Mutational analysis of a nanobody designed against YafY

The target was the DNA-binding transcriptional regulator YafY from an unclassified Breznakia, possibly a single domain of that protein. The site combined a loop bearing acidic and hydrophobic side chains with neighbouring strands and helices. All structures and binding outcomes below came from computer prediction, not measurement.

Target sequence: MRKDYRFFKLTRIPDIEMIDEYFVRDIPENIFERSDDFEMEMIQVTLLFDVSMRTRVFEKFEEEDIQIKEEGIYVYTEMPNNDLLDSYILSCGDKVKVITPDVVRTRIIEKAKKLLEKYNI

Starting nanobody, 115 residues: EVQLVESGGGLVQTGDSLRLSCAASGSITEIEIMAWFRQAPGKQRELVARVDSDGRTGYADFAKVRFTISRDTAKQTVYLQMSSLRPEDTAVYYCAVIIDLKLYWGQGTQVTVSS

Modelled complex:
């Protein structure tokens, strides 16, 4: 029976931490960094919505994930760590801000910069 | 409100082929990603393959030669065609979908590959 070395970037399904294994390199091409491109990773995000978004937020998110504060509406939830999340955030225009995590926040900022470049700004 | 029904698992021999199916039902109109995961005894659940709404696919390295994912959008069904099965493919196979940025799981179907 062939020994199966399993490398994937992260798996957090449902309450387990994704594990990234870079340290075992004793097999021929069993380091599968390409599989990282195909992970369906869920990531914990904190979003701050403008109060004008109240109806949309309560229609989309579970009440226990929502917290209304003085500065706006916070949402604490798991979302896919991929372009689906980024597209959703951008679809809200300036009515949403990513509080955490930094990896998502940085991705949104970079996409916004590239969008401005398309308009010669 | 979203239900996933898997089928097609079973006991097969090394070298056999098997096709898994997963039908999504409920009040849904758009499934953003459909995927198959598997979990062998004592191991963590791992992604096997995924397909997005525009038909782009991704595969784990162990699957990219022997397995093919496909979807039938009209039936809201995802398939996993598994060929040249090996004992190490023995696992519970789970259907998963992303709808409106939420992840939903099926109950799983057992695939057992004997020597």
């Amino acid at each position: 029976m062939r020994k199966d070395y399993r490398f994937f970037k992260l798996t957090r399904i449902p309450d387990i931490e994704m594990i990234d294994e870079y340290f075992v390199r004793d097999i021929p091409e069993n380091i599968f960094e390409r599989s990282d491109d195909f992970e369906m990773e869920m990531i914990q995000v904190t979003l701050l919505f403008d109060v004008s978004m109240r109806t949309r937020v309560f229609e989309k998110f579970e009440e226990e994930d929502i917290q209304i504060k003085e500065e706006g509406i916070y949402v604490y939830t798991e979302m896919p760590n991929n372009d689906l999340l980024d597209s959703y955030i951008l679809s809200c225009g300036d009515k949403v801000k990513v509080i955490t995590p930094d990896v998502v926040r940085t991705r949104i900022i970079e996409k916004a910069k590239k969008l401005l470049e398309k308009y010669n700004i | 409100e979203v239900q996933l029904v898997e089928s097609g698992g079973g006991l097969v021999q090394t070298g056999d082929s098997l096709r898994l199916s997963c039908a999504a039902s409920g009040s849904i109109t758009e499934i953003e990603i459909m995927a198959w995961f598997r979990q062998a005894p004592g191991k963590q659940r791992e992604l096997v393959a995924r397909v997005d709404s525009d038909g782009r696919t991704g595969y784990a390295d162990f699957a990219k030669v022997r397995f093919t994912i496909s979807r039938d959008t009209a039936k809201q069904t995802v398939y996993l065609q598994m060929s040249s099965l090996r004992p190490e493919d023995t696992a519970v196979y789970y259907c998963a979908v992303i709808i409106d940025l939420k992840l939903y799981w099926g109950q799983g179907t057992q695939v057992t590959v004997s020597s």

Residues were numbered sequentially along each chain, not by an antibody scheme. All mutations were in the binder. Each trial was built on and compared with the incumbent, the best design so far.

Trial 1 introduced S53->R/L103->K. In CDR2, S53 had no steady contact, while L103 in CDR3 lay against target M42. Predicted binding was essentially unchanged, and the starting design was retained. In a different pose, K103 touched target M40 and M42 and hydrogen-bonded to the M40 backbone, while R53 remained unengaged. The new bond may have offset the cost of placing a charge beside methionines.

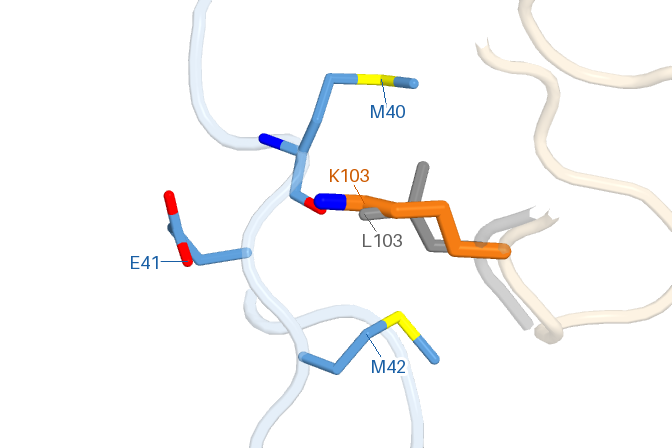
L103->K near target M40, E41 and M42, with the old side chain gray, the new one orange and target residues blue. These views use one predicted model apiece and draw its polar contacts as dashes; a bond that most other predictions lack is treated as absent in the text.

Trial 2 tested I33->L/L101->Y/L103->F. I33 in CDR1 contacted target M40 and L84, L101 in CDR3 sat among target M79, P80, L84 and Y88, and L103 met target M42. The predicted effect was strongly negative. No reliable pose emerged; the aromatic rings may have been too bulky for surfaces that accommodated leucine.

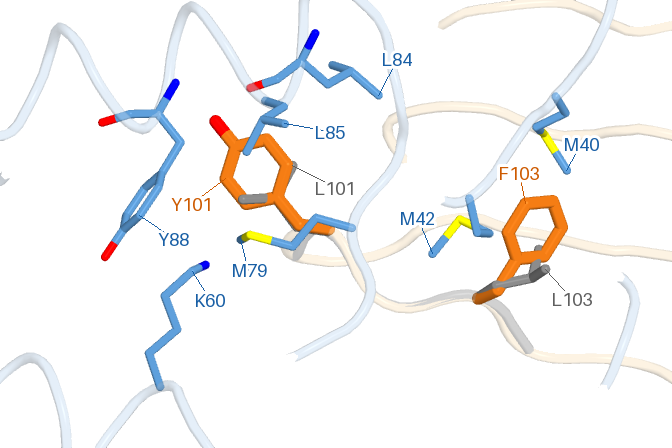
L101->Y/L103->F with target M40, M42, M79, L84 and Y88.

Trial 3 made D100->F/L103->M in CDR3, replacing a salt bridge to target K60 and the leucine beside target M42. The pair was predicted to strengthen binding and became the incumbent. The pose shifted, with F100 against target K60, F61 and Y88, and M103 spanning target M40 and M42. Binder I98 also reached target L84, and binder L101 reached target L85. Broader nonpolar burial probably outweighed the lost salt bridge, although neither mutation was tested alone.

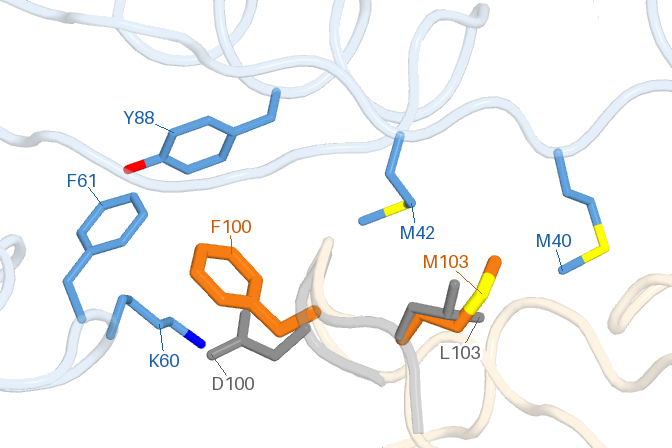
D100->F/L103->M with target M40, M42, K60, F61 and Y88.

Trial 4 combined I98->V/M103->R. I98 in CDR3 touched target M40, P80 and L84, and M103 covered target M40 and M42. Predicted binding weakened sharply. R103 kept both contacts and hydrogen-bonded to the target M40 backbone, but V98 reached only M40. In the shifted pose, binder L47 and R50 lost target M40, and binder L101 lost target L85. Since lysine at 103 had been tolerated, the shorter valine was a plausible cause.

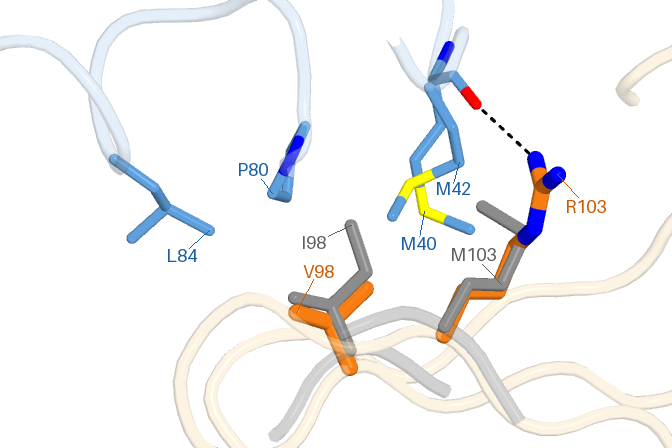
I98->V/M103->R with target M40, M42, P80 and L84.

In trial 5, R56->A/F100->D replaced a CDR2 arginine paired with target D37 and the ring against target K60, F61 and Y88. The predicted effect was negative. A56 made no steady contact, and D100 restored the salt bridge to target K60, while the pose moved and binder L101 lost target L85. This agreed with a preference for phenylalanine at 100, though losing the R56 pairing may also have mattered.

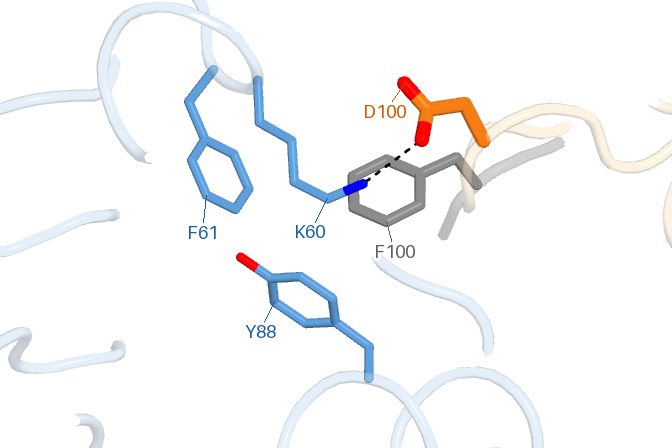
F100->D with target K60, F61 and Y88.

Trial 6 applied R56->Y/F100->D/M103->W, altering the same two contacts and the methionine on target M40 and M42. The set was predicted to weaken binding greatly. The complex could not be placed with confidence. Rigid tryptophan may have fitted poorly where methionine could bend, compounding the other changes.

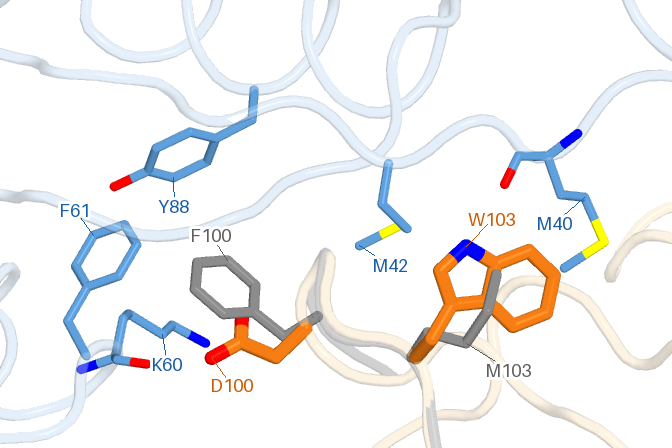
F100->D/M103->W with target M40, M42, K60, F61 and Y88.

Trial 7 examined E32->D/L101->A. E32 in CDR1 rested on target L84, and L101 occupied the patch formed by target M79, P80, L84, L85 and Y88. Predicted binding fell steeply. No dependable pose was found, possibly because alanine left much of that hydrophobic patch unfilled.

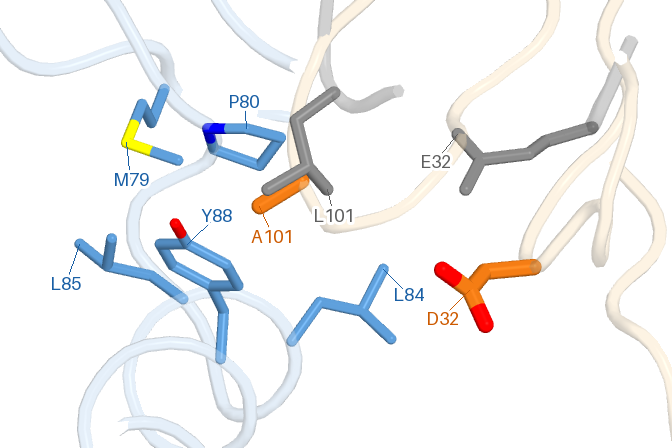
E32->D/L101->A with target M79, P80, L84, L85 and Y88.

Trial 8, F100->H/L101->R, changed the ring beside target K60, F61 and Y88 and the leucine in the adjoining patch. The predicted effect was markedly negative. The pose was unresolved, but burying arginine among nonpolar residues was likely costly, and histidine offered a more polar ring.

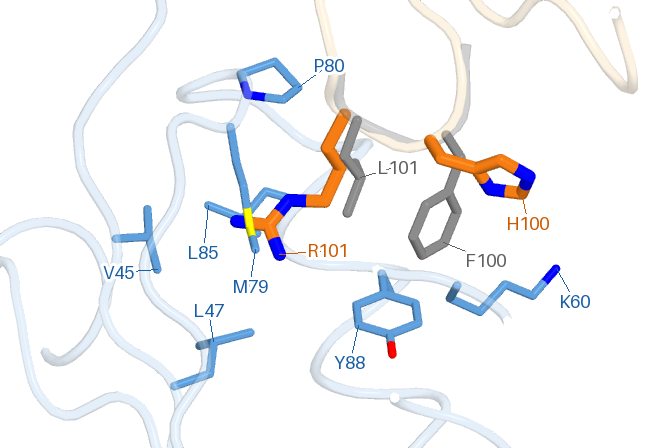
F100->H/L101->R with target K60, M79, P80, L85 and Y88.

Trial 9 introduced G58->R/Y59->I in CDR2, where both original residues only grazed target F38. These mutations were predicted to strengthen binding and were carried forward. R58 lay against target F38, I59 remained peripheral, and binder R50 gained a hydrogen bond to the F38 backbone. Arginine can lay its long side chain over an aromatic ring, which may have steadied this target loop.

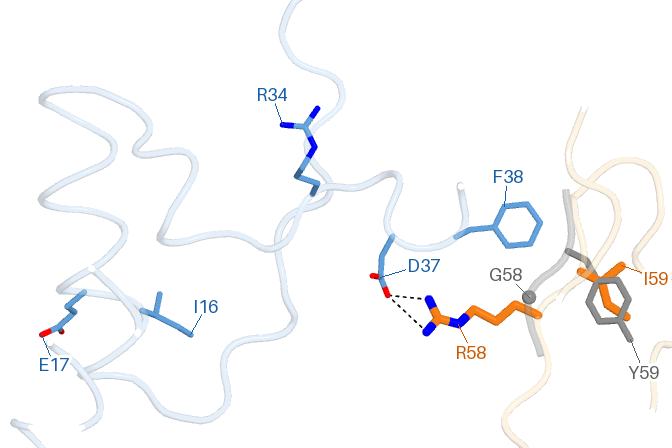
G58->R/Y59->I with target R34, D37 and F38.

Trial 10 tested I33->G/F100->V, at residues contacting target M40 and L84, and target K60, F61 and Y88, respectively. A large loss of binding was predicted. No credible pose remained. Both mutations removed hydrophobic surface, and glycine may also have loosened CDR1.

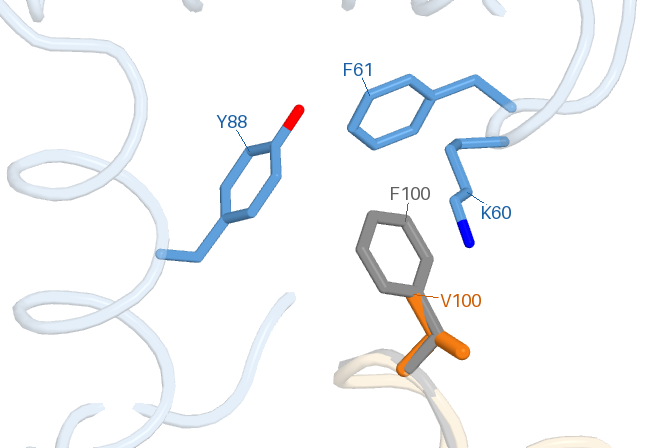
F100->V with target K60, F61 and Y88.

Trial 11 made E32->D/R50->I/L101->V. E32 touched target L84, and L101 filled the patch around it. R50 in CDR2 hydrogen-bonded to the backbone of target D37 and F38 and lay along target F38 and M40. The combination was predicted to weaken binding severely. Its pose was uncertain; the isoleucine side chain could not donate hydrogen bonds, and valine probably underfilled the patch.

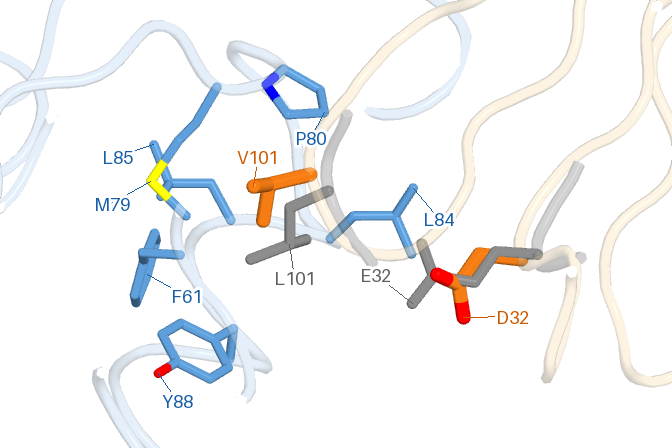
E32->D/L101->V with target M79, P80, L84, L85 and Y88.

In trial 12, R58->A/I98->K replaced the residues on target F38 and on target M40, P80 and L84. The predicted effect was strongly negative. The binder adopted a different pose, with A58 unengaged and K98 forming a salt bridge to target D37. That pairing apparently could not repay the lost hydrophobic contacts.

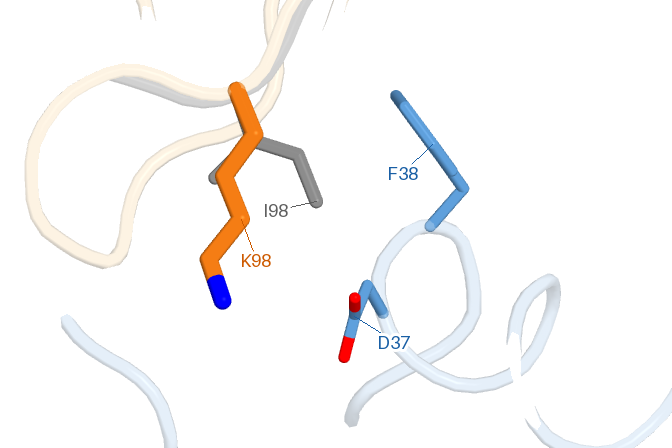
I98->K with target D37 and F38.

Trial 13 applied R50->Q/I59->L to the arginine bonded to the backbone of target D37 and F38 and the isoleucine at the edge of F38. Binding was predicted to weaken. In a shifted pose, Q50 retained only target M40, L59 brushed target D36, and binder I98 lost target L84. Shorter, neutral glutamine seemed unable to hold the loop backbone.

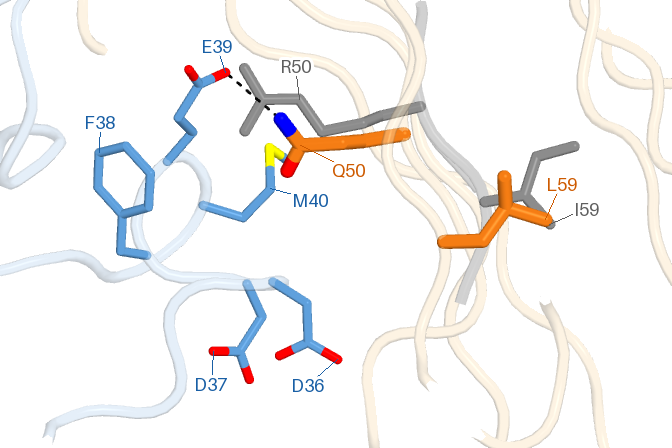
R50->Q/I59->L with target D36, D37, F38 and M40.

Trial 14 combined E32->M/R58->L, whose original side chains touched target L84 and F38, respectively. Predicted binding dropped substantially. No trustworthy pose was available to explain why, but added hydrophobicity alone did not appear sufficient at these positions.

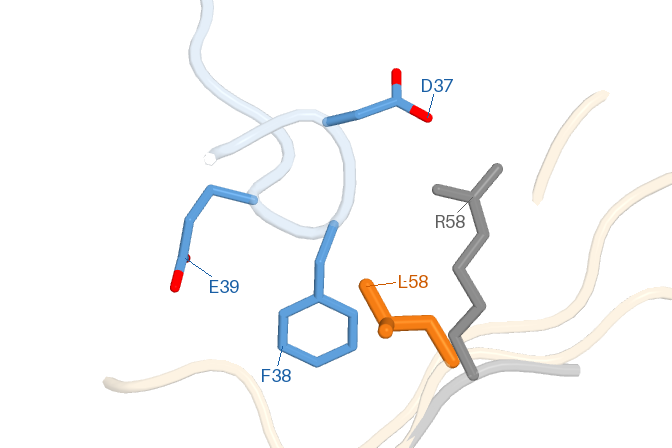
R58->L with target D37, F38 and E39.

Trial 15 examined E32->F/I98->M. E32 contacted target L84, and I98 contacted target M40, P80 and L84. The predicted effect was again heavily negative. The pose shifted, placing binder F32 on target F32 and binder M98 on target M42 and P80. Binder K102 gained a salt bridge to target D65, and binder Y104 a hydrogen bond to target E62. However, binder I33 lost target L84 and binder A35 lost target M40, suggesting that peripheral gains had come at the expense of central packing.

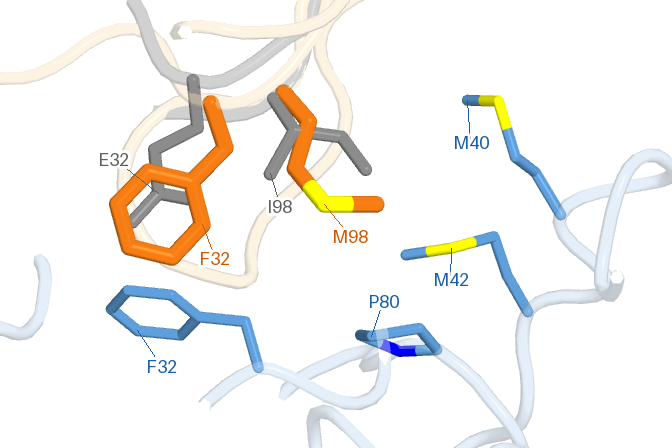
E32->F/I98->M with target F32, M40, M42 and P80.

Trial 16 introduced E32->D/R50->K/D52->E. E32 lay on target L84, R50 engaged target D37, F38 and M40, and D52 in CDR2 had no steady partner. The predicted effect was positive, and this variant became the incumbent. D32 and K50 preserved their predecessors' contacts, including the backbone hydrogen bonds, and E52 stayed unengaged, so the contacts did not explain the gain. Tolerance of D32 here suggested that the accompanying mutations drove the losses in trials 7 and 11.

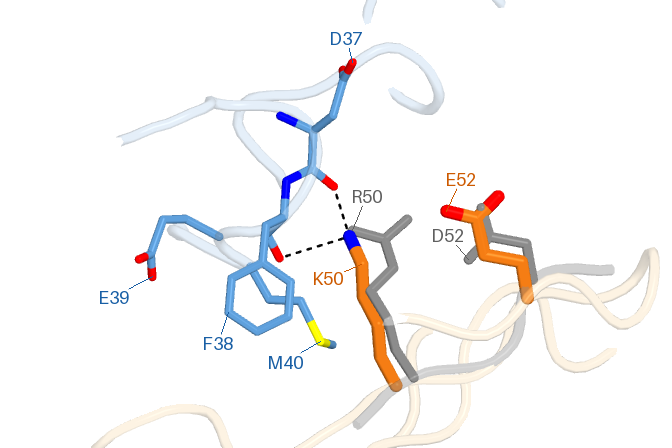
R50->K/D52->E with target D37, F38, E39 and M40.

Trial 17 tested K50->M/F100->Y, at the lysine bonded to the backbone of target D37 and F38 and the ring against target K60, F61 and Y88. The pair was predicted to weaken binding considerably. No reliable pose was obtained. Methionine lacked the hydrogen-bonding amine, and the tyrosine hydroxyl may have been hard to accommodate.

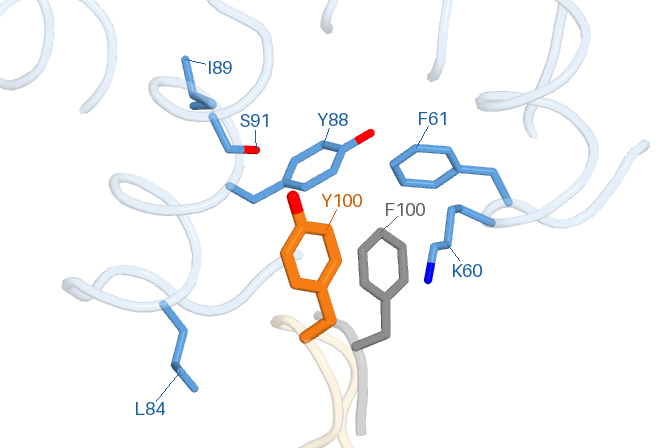
F100->Y with target K60, F61, L84 and Y88.

Trial 18 made I33->W/I59->F/L101->F. I33 touched target M40 and L84, I59 skimmed target F38, and L101 sat in the patch around target L85. Binding was predicted to be far weaker. The binder had no well-defined placement, perhaps because the larger rings crowded the interface.

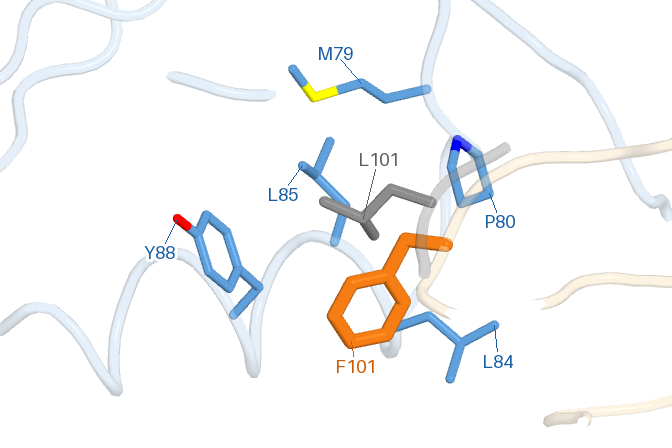
L101->F with target M79, P80, L84, L85 and Y88.

Trial 19 applied R58->V/I59->N/F100->M. R58 lay on target F38, I59 was at its edge, and F100 met target K60, F61 and Y88. The predicted effect was sharply negative. V58 and N59 kept similar contacts, but M100 only brushed target K60. As the pose moved, binder L101 traded target L85 for K60, and binder K50 lost target M40 and its bond to the F38 backbone. Losing the ring may have unsettled both regions.

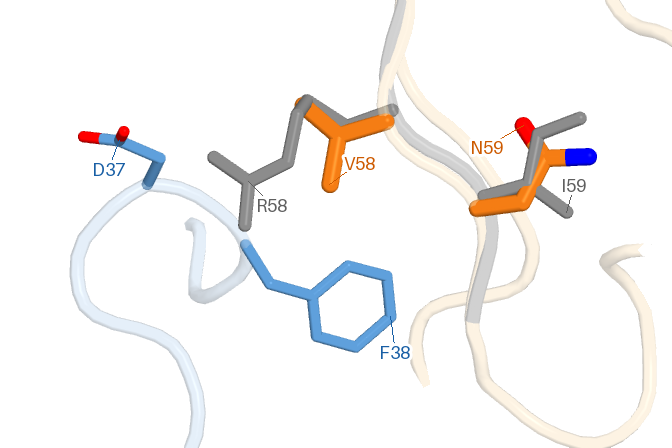
R58->V/I59->N with target D37 and F38.

The best design came from trial 16 and carried E32->D/R50->K/D52->E/G58->R/Y59->I/D100->F/L103->M. It had a confidently modelled interface and was predicted to bind far more strongly than the starting nanobody.

Final sequence: EVQLVESGGGLVQTGDSLRLSCAASGSITEIDIMAWFRQAPGKQRELVAKVESDGRTRIADFAKVRFTISRDTAKQTVYLQMSSLRPEDTAVYYCAVIIFLKMYWGQGTQVTVSS

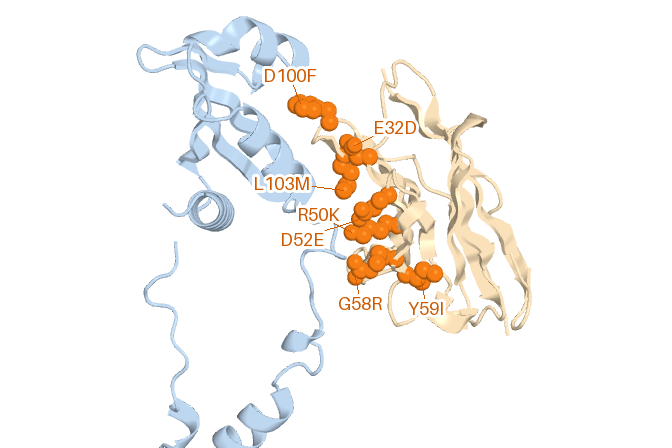
The final complex, with the target pale blue, the binder pale orange and side chains differing from the start as orange spheres.

Overall, the predictions favored a closely fitted hydrophobic core, although mutations were always combined and individual roles remained inferences. In the binder, they favored I33 and I98 over target M40 and L84, L101 against target M79, P80, L84, L85 and Y88, F100 against target K60, F61 and Y88, and flexible M103 across target M40 and M42. At the target loop, they favored lysine or arginine at binder position 50 for bonding to the D37 and F38 backbone, and binder R58 over F38. Binder A35, F37 and L47 added framework and CDR1 cover for target M40, and a small acidic residue suited binder position 32.

The predictions disfavored variants that shrank, enlarged or charged L101, replaced I33, I98 or F100, placed aromatic rings at 103, or neutralised position 50. New salt bridges did not appear to compensate for lost hydrophobic packing.